The starting design is a 63-residue minibinder set against an SMI1/KNR4 family protein from Streptomyces.

Target: MTAVTQLLDDIQERLTLLRRPVVADLERPGLPEDELRRMLGDVPDEVRDWFSWCNGTRRRAGQTVGDAAFIPGYIFPSASEARGVRRPGHRDLDAMGEWLPILLSASSDLYAAVWKGSAFVGVAGVLQGAETEIEFLTVEEMLRVQLAAFGSGAYFLDEGELEVDDDLLDDAYRQVTGREPLD

Starting design: GREERRERGRRVRRILRRNGLPLEEDDDGNWIVRAPLRLFSAEDLEDFDQDDPDFVDIPLFRR

The predicted pose of the binder on its target:
């Protein structure tokens, strides 16, 4: 059991306790190693762990963005969806290194794992219309912040929808990373 | 700046959630949310194509 896999299990448990529809739609387990290599090539261990844990979120008739969310506003992509997003490239991410999205959103914002050769660079937060920056040093760090956000109530239910409290999320980021949130 | 764009992204996503709008597949197989334009300000939609007078297609990702 890797740290990434355990943290993903912990987040799934949080989603289950919150009775989120997404839990039933996570395609688990993800891809076996030989299929991961064929689909994505050589990727860092944490990216391999990510897509071996889950190969995306099943789409259903009438499913909303809220129904599909793994964290507020973001959806766990399949390896095929991630490759599709990667294929046309992205100016800022391409300048940073090799990359693959690991969370997508319905505003075209995303989180991408970024690496150079064998060296992991980080997880970039891509925001439409802003300069792309590394927000987390590792996938594990991102997941620790997200799990802390569930635990502190930074991620919360409001009238049946998973929402985010920005100030509490910033607190979770500081607590886990020891750094100030970007912008 | 970056914080303003994060807030815009969150605002767009919140509007889609609060209105219960479904994910749909477009003609090219991409996932979108088709949403009434009246739900958004012009600032919300600055970076999105607006080819229909009443609706906007908000992509799950942009190709």
């Amino acid at each position: 059991m890797t740290a990434v896999t355990q943290l993903l299990d912990d987040i799934q448990e949080r989603l289950t306790l919150l009775r989120r529809p997404v839990v039933a739609d996570l395609e688990r387990p993800g891809l076996p190693e030989d299929e991961l290599r064929r689909m994505l090539g050589d990727v860092p261990d944490e990216v391999r762990d990510w897509f071996s844990w889950c190969n995306g979120t099943r789409r259903r008739a009438g499913q909303t963005v809220g129904d599909a969310a793994f964290i507020p506003g973001y959806i766990f992509p399949s390896a095929s969806e991630a490759r599709g997003v990667r294929r046309p490239g992205h100016r800022d991410l391409d300048a940073m290194g090799e990359w693959l999205p690991i969370l997508l959103s319905a505003s075209s914002d995303l989180y991408a794992a970024v690496w150079k050769g064998s060296a992991f660079v980080g997880v970039a937060g891509v925001l439409q219309g802003a300069e792309t920056e590394i927000e987390f040093l590792t996938v594990e760090e991102m997941l620790r912040v997200q799990l802390a956000a569930f635990g502190s109530g930074a991620y919360f239910l409001d009238e049946g929808e998973l929402e985010v409290d920005d100030d509490l999320l910033d607190d979770a980021y500081r607590q886990v990373t020891g750094r100030e949130p970007l912008d | 700046g970056r914080e303003e764009r994060r807030e815009r992204g969150r605002r767009v996503r919140r509007i889609l959630r609060r209105n219960g709008l479904p994910l749909e597949e477009d003609d090219d197989g991409n996932w979108i949310v088709r949403a009434p334009l009246r739900l958004f300000s012009a600032e919300d939609l600055e970076d999105f194509d607006q080819d229909d007078p009443d609706f906007v297609d908000i992509p799950l990702f942009r190709r």

The binder's arginine-rich first helix faces a row of target carboxylates, including Asp109, Glu135, Glu163 and Asp166. Binder Leu23 pairs its backbone with target Gln63, while binder residues 59 to 61 lie along target Leu104 to Ser108. All structures and outcomes here come from computational prediction, and none is a laboratory measurement. Each variant edits the incumbent, the best design so far.

## Variant 1: position 47

The aspartate 47 to phenylalanine variant is predicted to gain affinity. In this binder loop, aspartate only grazes target Gln128 and Gly129, whereas the ring rests against both. A flat, uncharged side chain probably suits this stretch better than a carboxylate that prefers water. The variant becomes the incumbent.

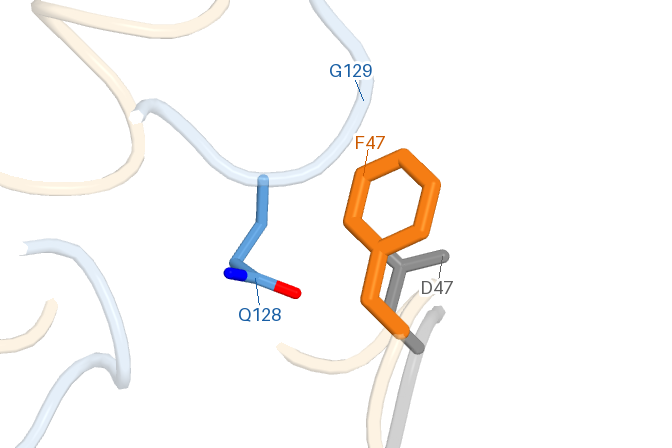
Aspartate 47 to phenylalanine beside target Gln128 and Gly129, with the old side chain gray, the new one orange and target residues blue. Throughout, dashed lines are the polar contacts of just the one model drawn; the text counts only contacts that most of the models share.

## Variant 2: position 3

When glutamate 3 is changed to tyrosine, predicted affinity holds. Tyrosine keeps the helix in contact with target Asp183 and removes a close pairing of negative charges. That repulsion apparently costs little, and the incumbent stays.

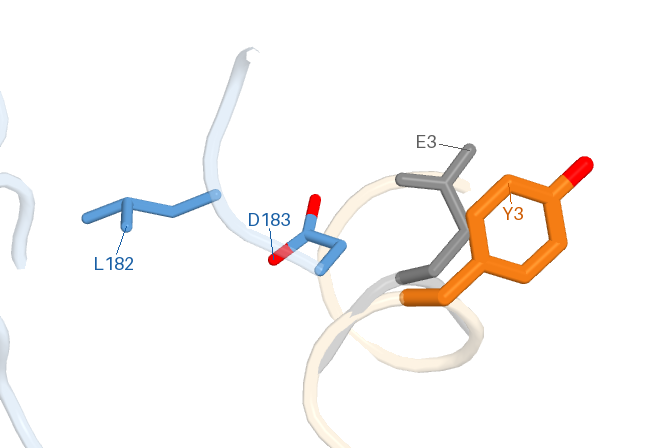
Glutamate 3 to tyrosine, with target Leu182 and Asp183.

## Variant 3: position 59

For proline 59 to arginine, computed binding is far lower. Either residue hydrogen-bonds through its backbone to target Ser108, so the local contacts do not explain the drop. Proline may hold this strand in shape, since the binder also loses contacts with target Ala106, Ser107 and Asp109. The edit is dropped.

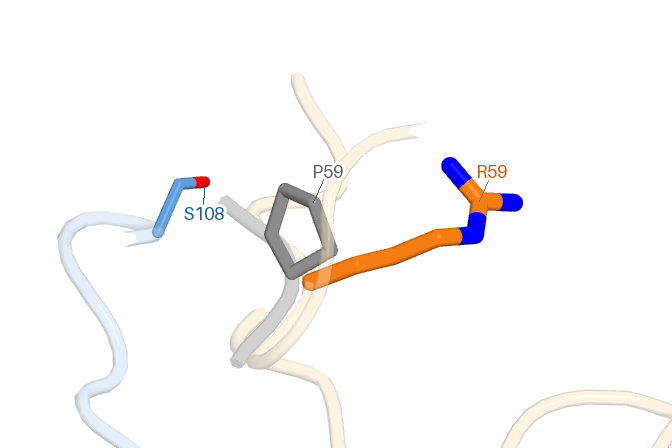
Proline 59 to arginine, with target Ser108.

## Variant 4: positions 8, 17, 31 and 61

Per the model, combining arginine 8 to histidine, arginine 17 to phenylalanine, tryptophan 31 to leucine and phenylalanine 61 to methionine probably impairs recognition severely. The binder gives up salt bridges from Arg8 to target Asp109 and from Arg17 to target Glu163, along with Trp31's hydrogen bond to target Glu81. Binder Phe17 and Met61 find nonpolar contacts around target Ile75, and the pose shifts. Lost polar anchors are a plausible cause, but no edit is isolated and none is kept.

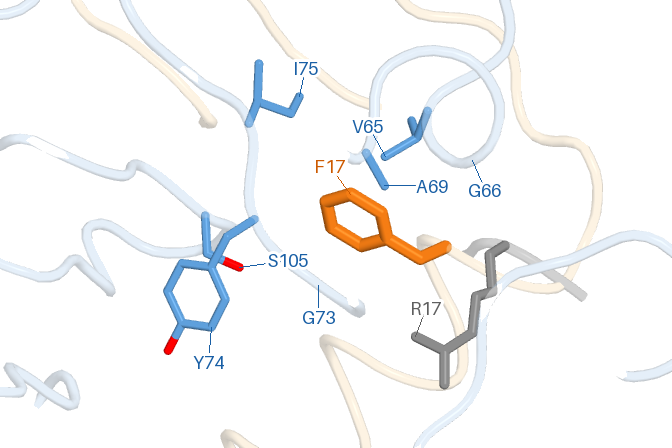
Arginine 17 to phenylalanine, with target residues including Val65, Ala69, Gly73 and Ile75.

## Variant 5: positions 13 and 60

The variant with arginine 13 to glutamine and leucine 60 to isoleucine is expected to keep the incumbent's affinity. In the helix, Gln13 retains the hydrogen bond to target Ser107 but forfeits the salt bridge to Asp109. Binder Ile60 touches target Ala106 without reaching Leu104 or Ser105 as leucine does. These losses seem tolerable or are offset, and the incumbent stands.

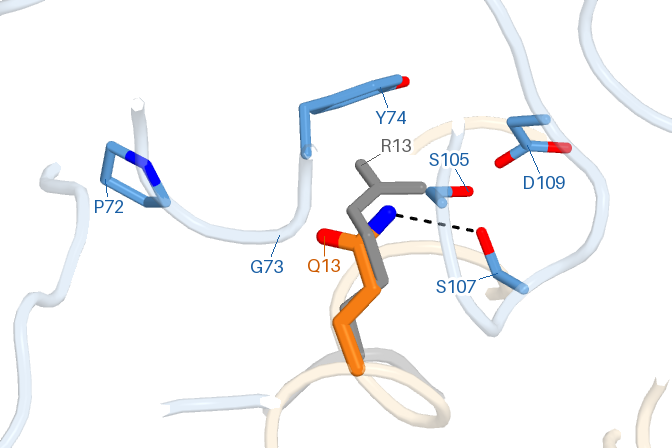
Arginine 13 to glutamine, with target Gly73, Tyr74, Ser105, Ser107 and Asp109.

## Variant 6: position 48

With phenylalanine 48 changed to tyrosine, modelled affinity holds. This loop residue trades a ring contact with target Ser107 for a hydrogen bond to its backbone. The exchange appears even, and it is not adopted.

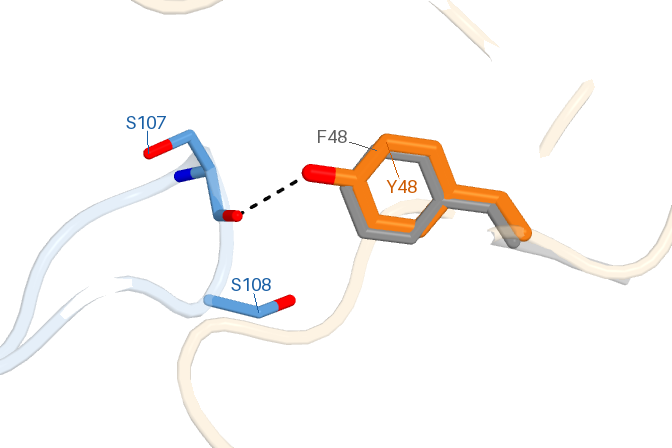
Phenylalanine 48 to tyrosine, with target Ser107 and Ser108.

## Variant 7: positions 13 and 21

For arginine 13 to glutamine with leucine 21 to methionine, predicted binding is higher. Binder Gln13 now hydrogen-bonds to both Ser105 and Ser107 of the target, whose hydroxyls suit a neutral amide. Binder Met21 keeps leucine's backbone bond to target Val65. Glutamine brought no gain alongside Ile60, so the benefit may depend on the pairing. Both edits pass to the new incumbent.

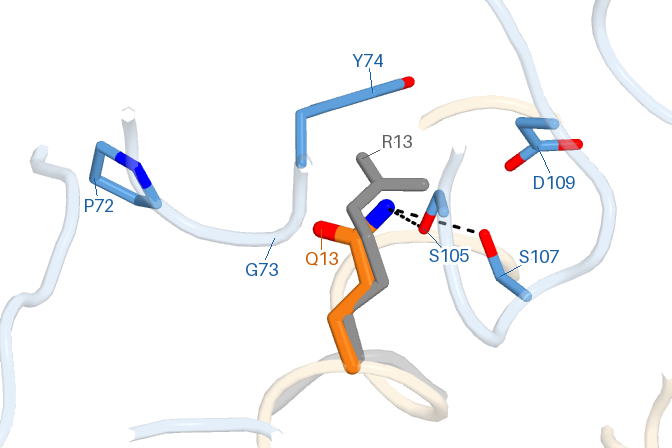
Arginine 13 to glutamine, with target residues including Gly73, Ser105 and Ser107.

## Variant 8: position 2

Per the model, arginine 2 to tyrosine probably leaves recognition intact. At the start of the helix, arginine bonds to the backbone of target Gly125 and Glu131 and forms a salt bridge with Glu135. Tyrosine instead lies against target Gly125, Leu127, Glu133 and Leu182 and hydrogen-bonds to Glu135. A large side chain with a hydrogen-bond donor seems to serve here even without a charge. The incumbent remains.

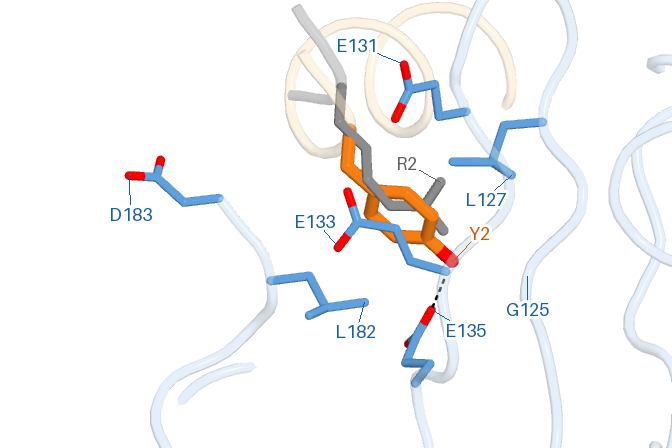
Arginine 2 to tyrosine, with target residues including Gly125, Leu127, Glu133 and Glu135.

## Variant 9: positions 2 and 33

The variant with arginine 2 to lysine and valine 33 to tyrosine is predicted to lose much affinity. Binder Lys2 keeps the salt bridge to target Glu135 but not arginine's bonds to the target backbone. On the binder's second strand, Tyr33 spreads beyond target Val65 to Thr64 and Ala106. A looser hold at position 2 or crowding at 33 could be responsible, and neither edit is kept.

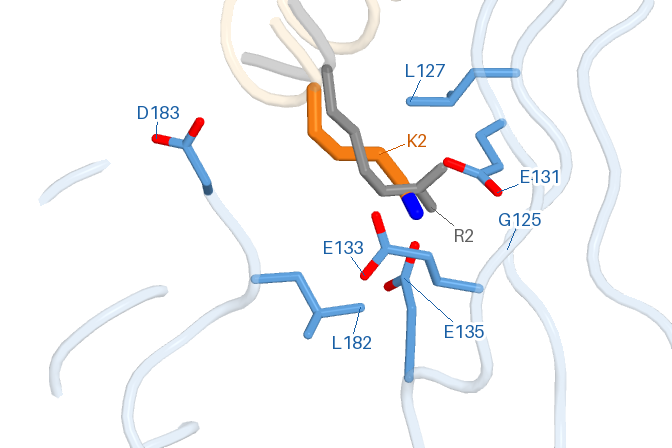
Arginine 2 to lysine, with target residues including Gly125, Leu127, Glu131 and Glu135.

## Variant 10: position 1

When serine replaces glycine 1, computed affinity holds. Neither residue makes lasting contact with the target, which likely explains the indifference. The incumbent is unchanged.

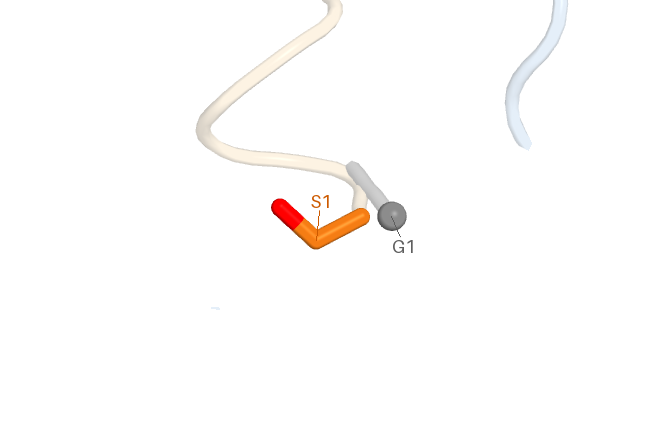
Glycine 1 to serine, with no target residue near enough to draw.

## Variant 11: positions 3 and 9

For glutamate 3 to lysine with glycine 9 to alanine, predicted binding is steady. Binder Lys3 removes the repulsion with target Asp183 but hardly reaches that residue. Further along the helix, Ala9 only skims target Ser107 and Asp109, as glycine does, and also Leu127. Neither makes a firm contact, and neither is carried forward.

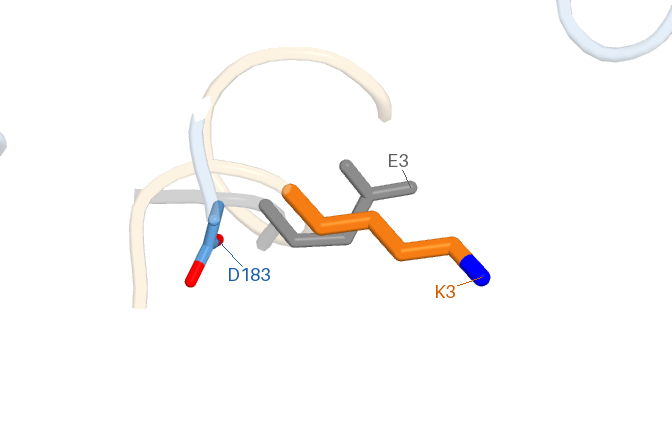
Glutamate 3 to lysine, with target Asp183.

## Variant 12: positions 2 and 23

Per the model, arginine 2 to glutamate with leucine 23 to valine probably impairs recognition greatly. Binder Glu2 loses all of arginine's stable contacts, plausibly repelled by target Glu133, Glu135 and Asp183. Binder Val23 keeps the backbone bond to target Gln63 and the contact with Val65, but falls short of Ile75. The charge reversal is the likelier cause, though it is not tested alone. Both edits are discarded.

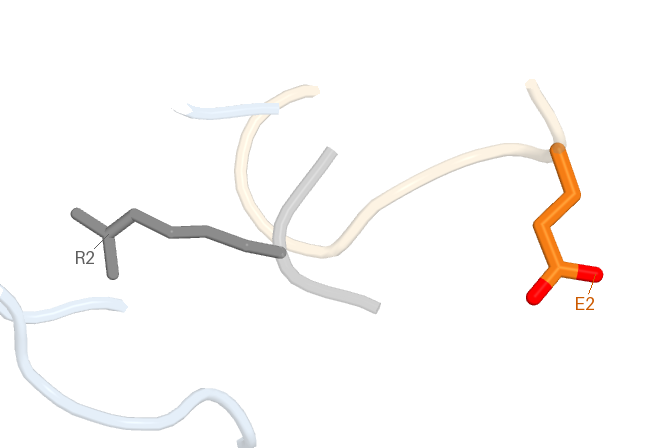
Arginine 2 to glutamate, with the old binder laid onto the new pose and no target residue near enough to draw.

## Variant 13: position 48

The phenylalanine 48 to tyrosine variant, now made on the incumbent with Gln13 and Met21, is expected to keep its affinity. Tyrosine touches target Ser107 and bonds to its backbone, but loses contact with Ser108, while binder Arg8 loses its own bond to that Ser107 backbone. The trade again seems even, and the incumbent stays.

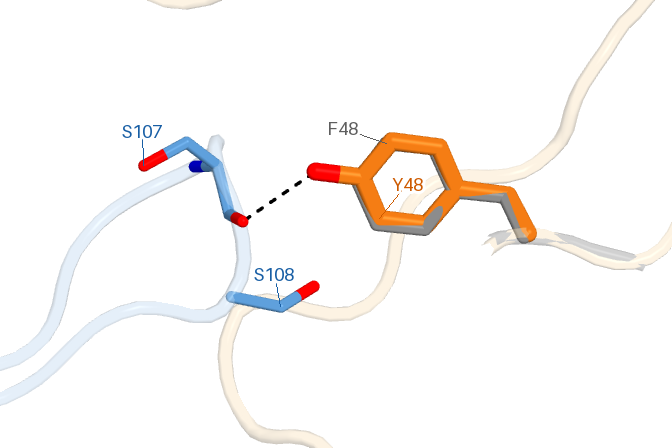
Phenylalanine 48 to tyrosine, beside target Ser107 and Ser108.

## Variant 14: positions 13 and 21

When glutamine 13 to arginine and methionine 21 to phenylalanine enter the binder, predicted affinity falls. Binder Arg13 recovers the salt bridge to target Asp109 but lacks the hydrogen bond to Ser105. Binder Phe21 loses the backbone bond to target Val65 and merely brushes Gln63 to Val65, perhaps because the rigid ring displaces the loop. Either edit could contribute, and both are dropped.

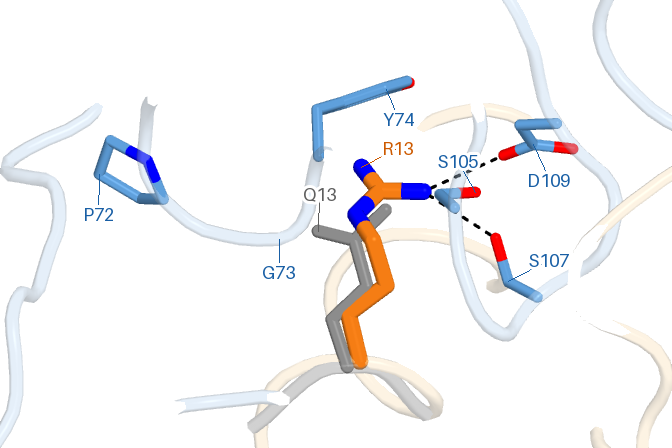
Glutamine 13 to arginine, with target Gly73, Tyr74, Ser105, Ser107 and Asp109.

## Variant 15: positions 2, 17, 48 and 60

For arginine 2 to glutamine, arginine 17 to aspartate, phenylalanine 48 to tryptophan and leucine 60 to tyrosine together, modelled binding is lower. Binder Gln2 loses the salt bridge to target Glu135, while Asp17 loses the one to Glu163 and brings a negative charge close to Glu161. Binder Trp48 hydrogen-bonds to target Ser108, and Tyr60 extends to target Ile75 and Leu104. The electrostatic losses probably outweigh these additions, and the incumbent stands.

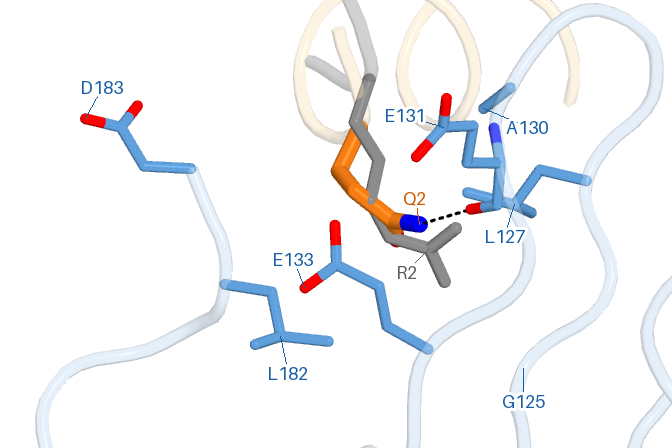
Arginine 2 to glutamine, with target residues including Glu131, Glu133, Leu182 and Asp183.

## Variant 16: positions 2, 23, 48 and 61

Per the model, combining arginine 2 to tyrosine, leucine 23 to isoleucine, phenylalanine 48 to tyrosine and phenylalanine 61 to glycine probably enhances recognition. Binder Tyr2 again hydrogen-bonds to target Glu135, and Tyr48 to the Ser107 backbone. Binder Ile23 keeps its bond to target Gln63 while exchanging contact with Ile75 for Thr64. Binder Gly61 gives up the ring's contact with target Val85 and forms a backbone hydrogen bond with Ser105, perhaps because glycine lets the chain approach more closely. Each tyrosine was neutral alone, which points toward Ile23, Gly61 or the combination. All four edits are kept.

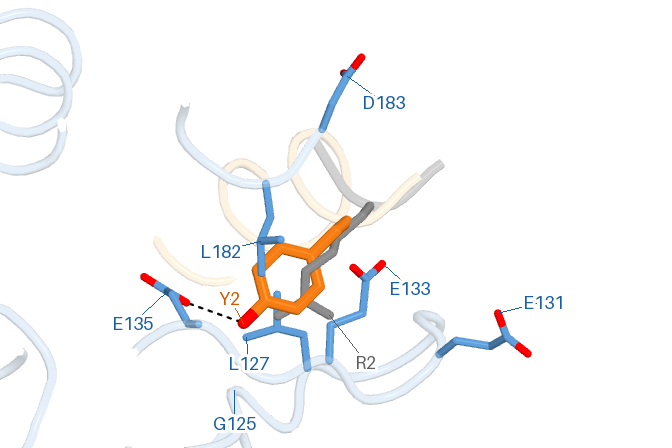
Arginine 2 to tyrosine, with target residues including Leu127, Glu133, Glu135 and Leu182.

## What the target wants

Variant 16 is the best design overall, with a confidently modelled interface and predicted binding far better than that of the start.

Final design: GYEERRERGRRVQRILRRNGMPIEEDDDGNWIVRAPLRLFSAEDLEFYDQDDPDFVDIPLGRR

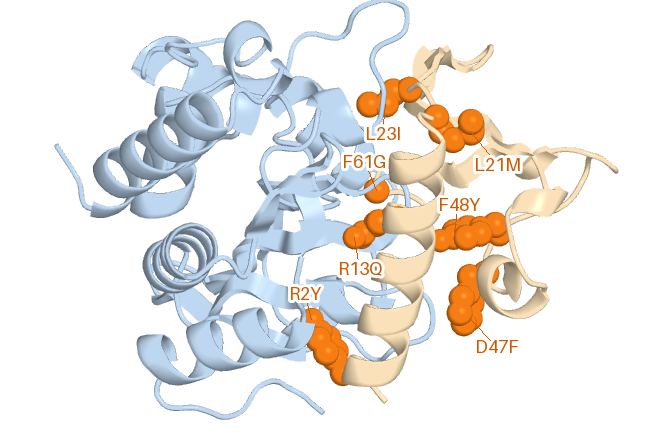
The final complex, with the target pale blue, the binder pale orange and side chains that differ from the start as orange spheres.

The predictions favor a positively charged helix, with binder arginines 6, 8, 10, 14, 17 and 18 facing the target's carboxylates. Binder position 2 does well with a large hydrogen-bond donor, arginine or tyrosine, that reaches target Glu135. Glutamine at 13, adopted with methionine at 21, suits target Ser105 and Ser107.

In the binder's loops, the predictions favor phenylalanine at 47 against target Gln128 and Gly129, and accept phenylalanine or tyrosine at 48. The best design uses Met21 and Ile23 to pair with the backbone of target Val65 and Gln63, and Pro59, Leu60 and Gly61 to follow target Leu104 to Ser108. Binder positions 1 and 3 appear tolerant.

The clearest edit to avoid is arginine in place of binder Pro59. On the weaker evidence of combined edits, the predictions also disfavor acidic residues at binder positions 2 and 17, bulky rings at 21 and 33, and giving up several polar anchors at once for nonpolar contact.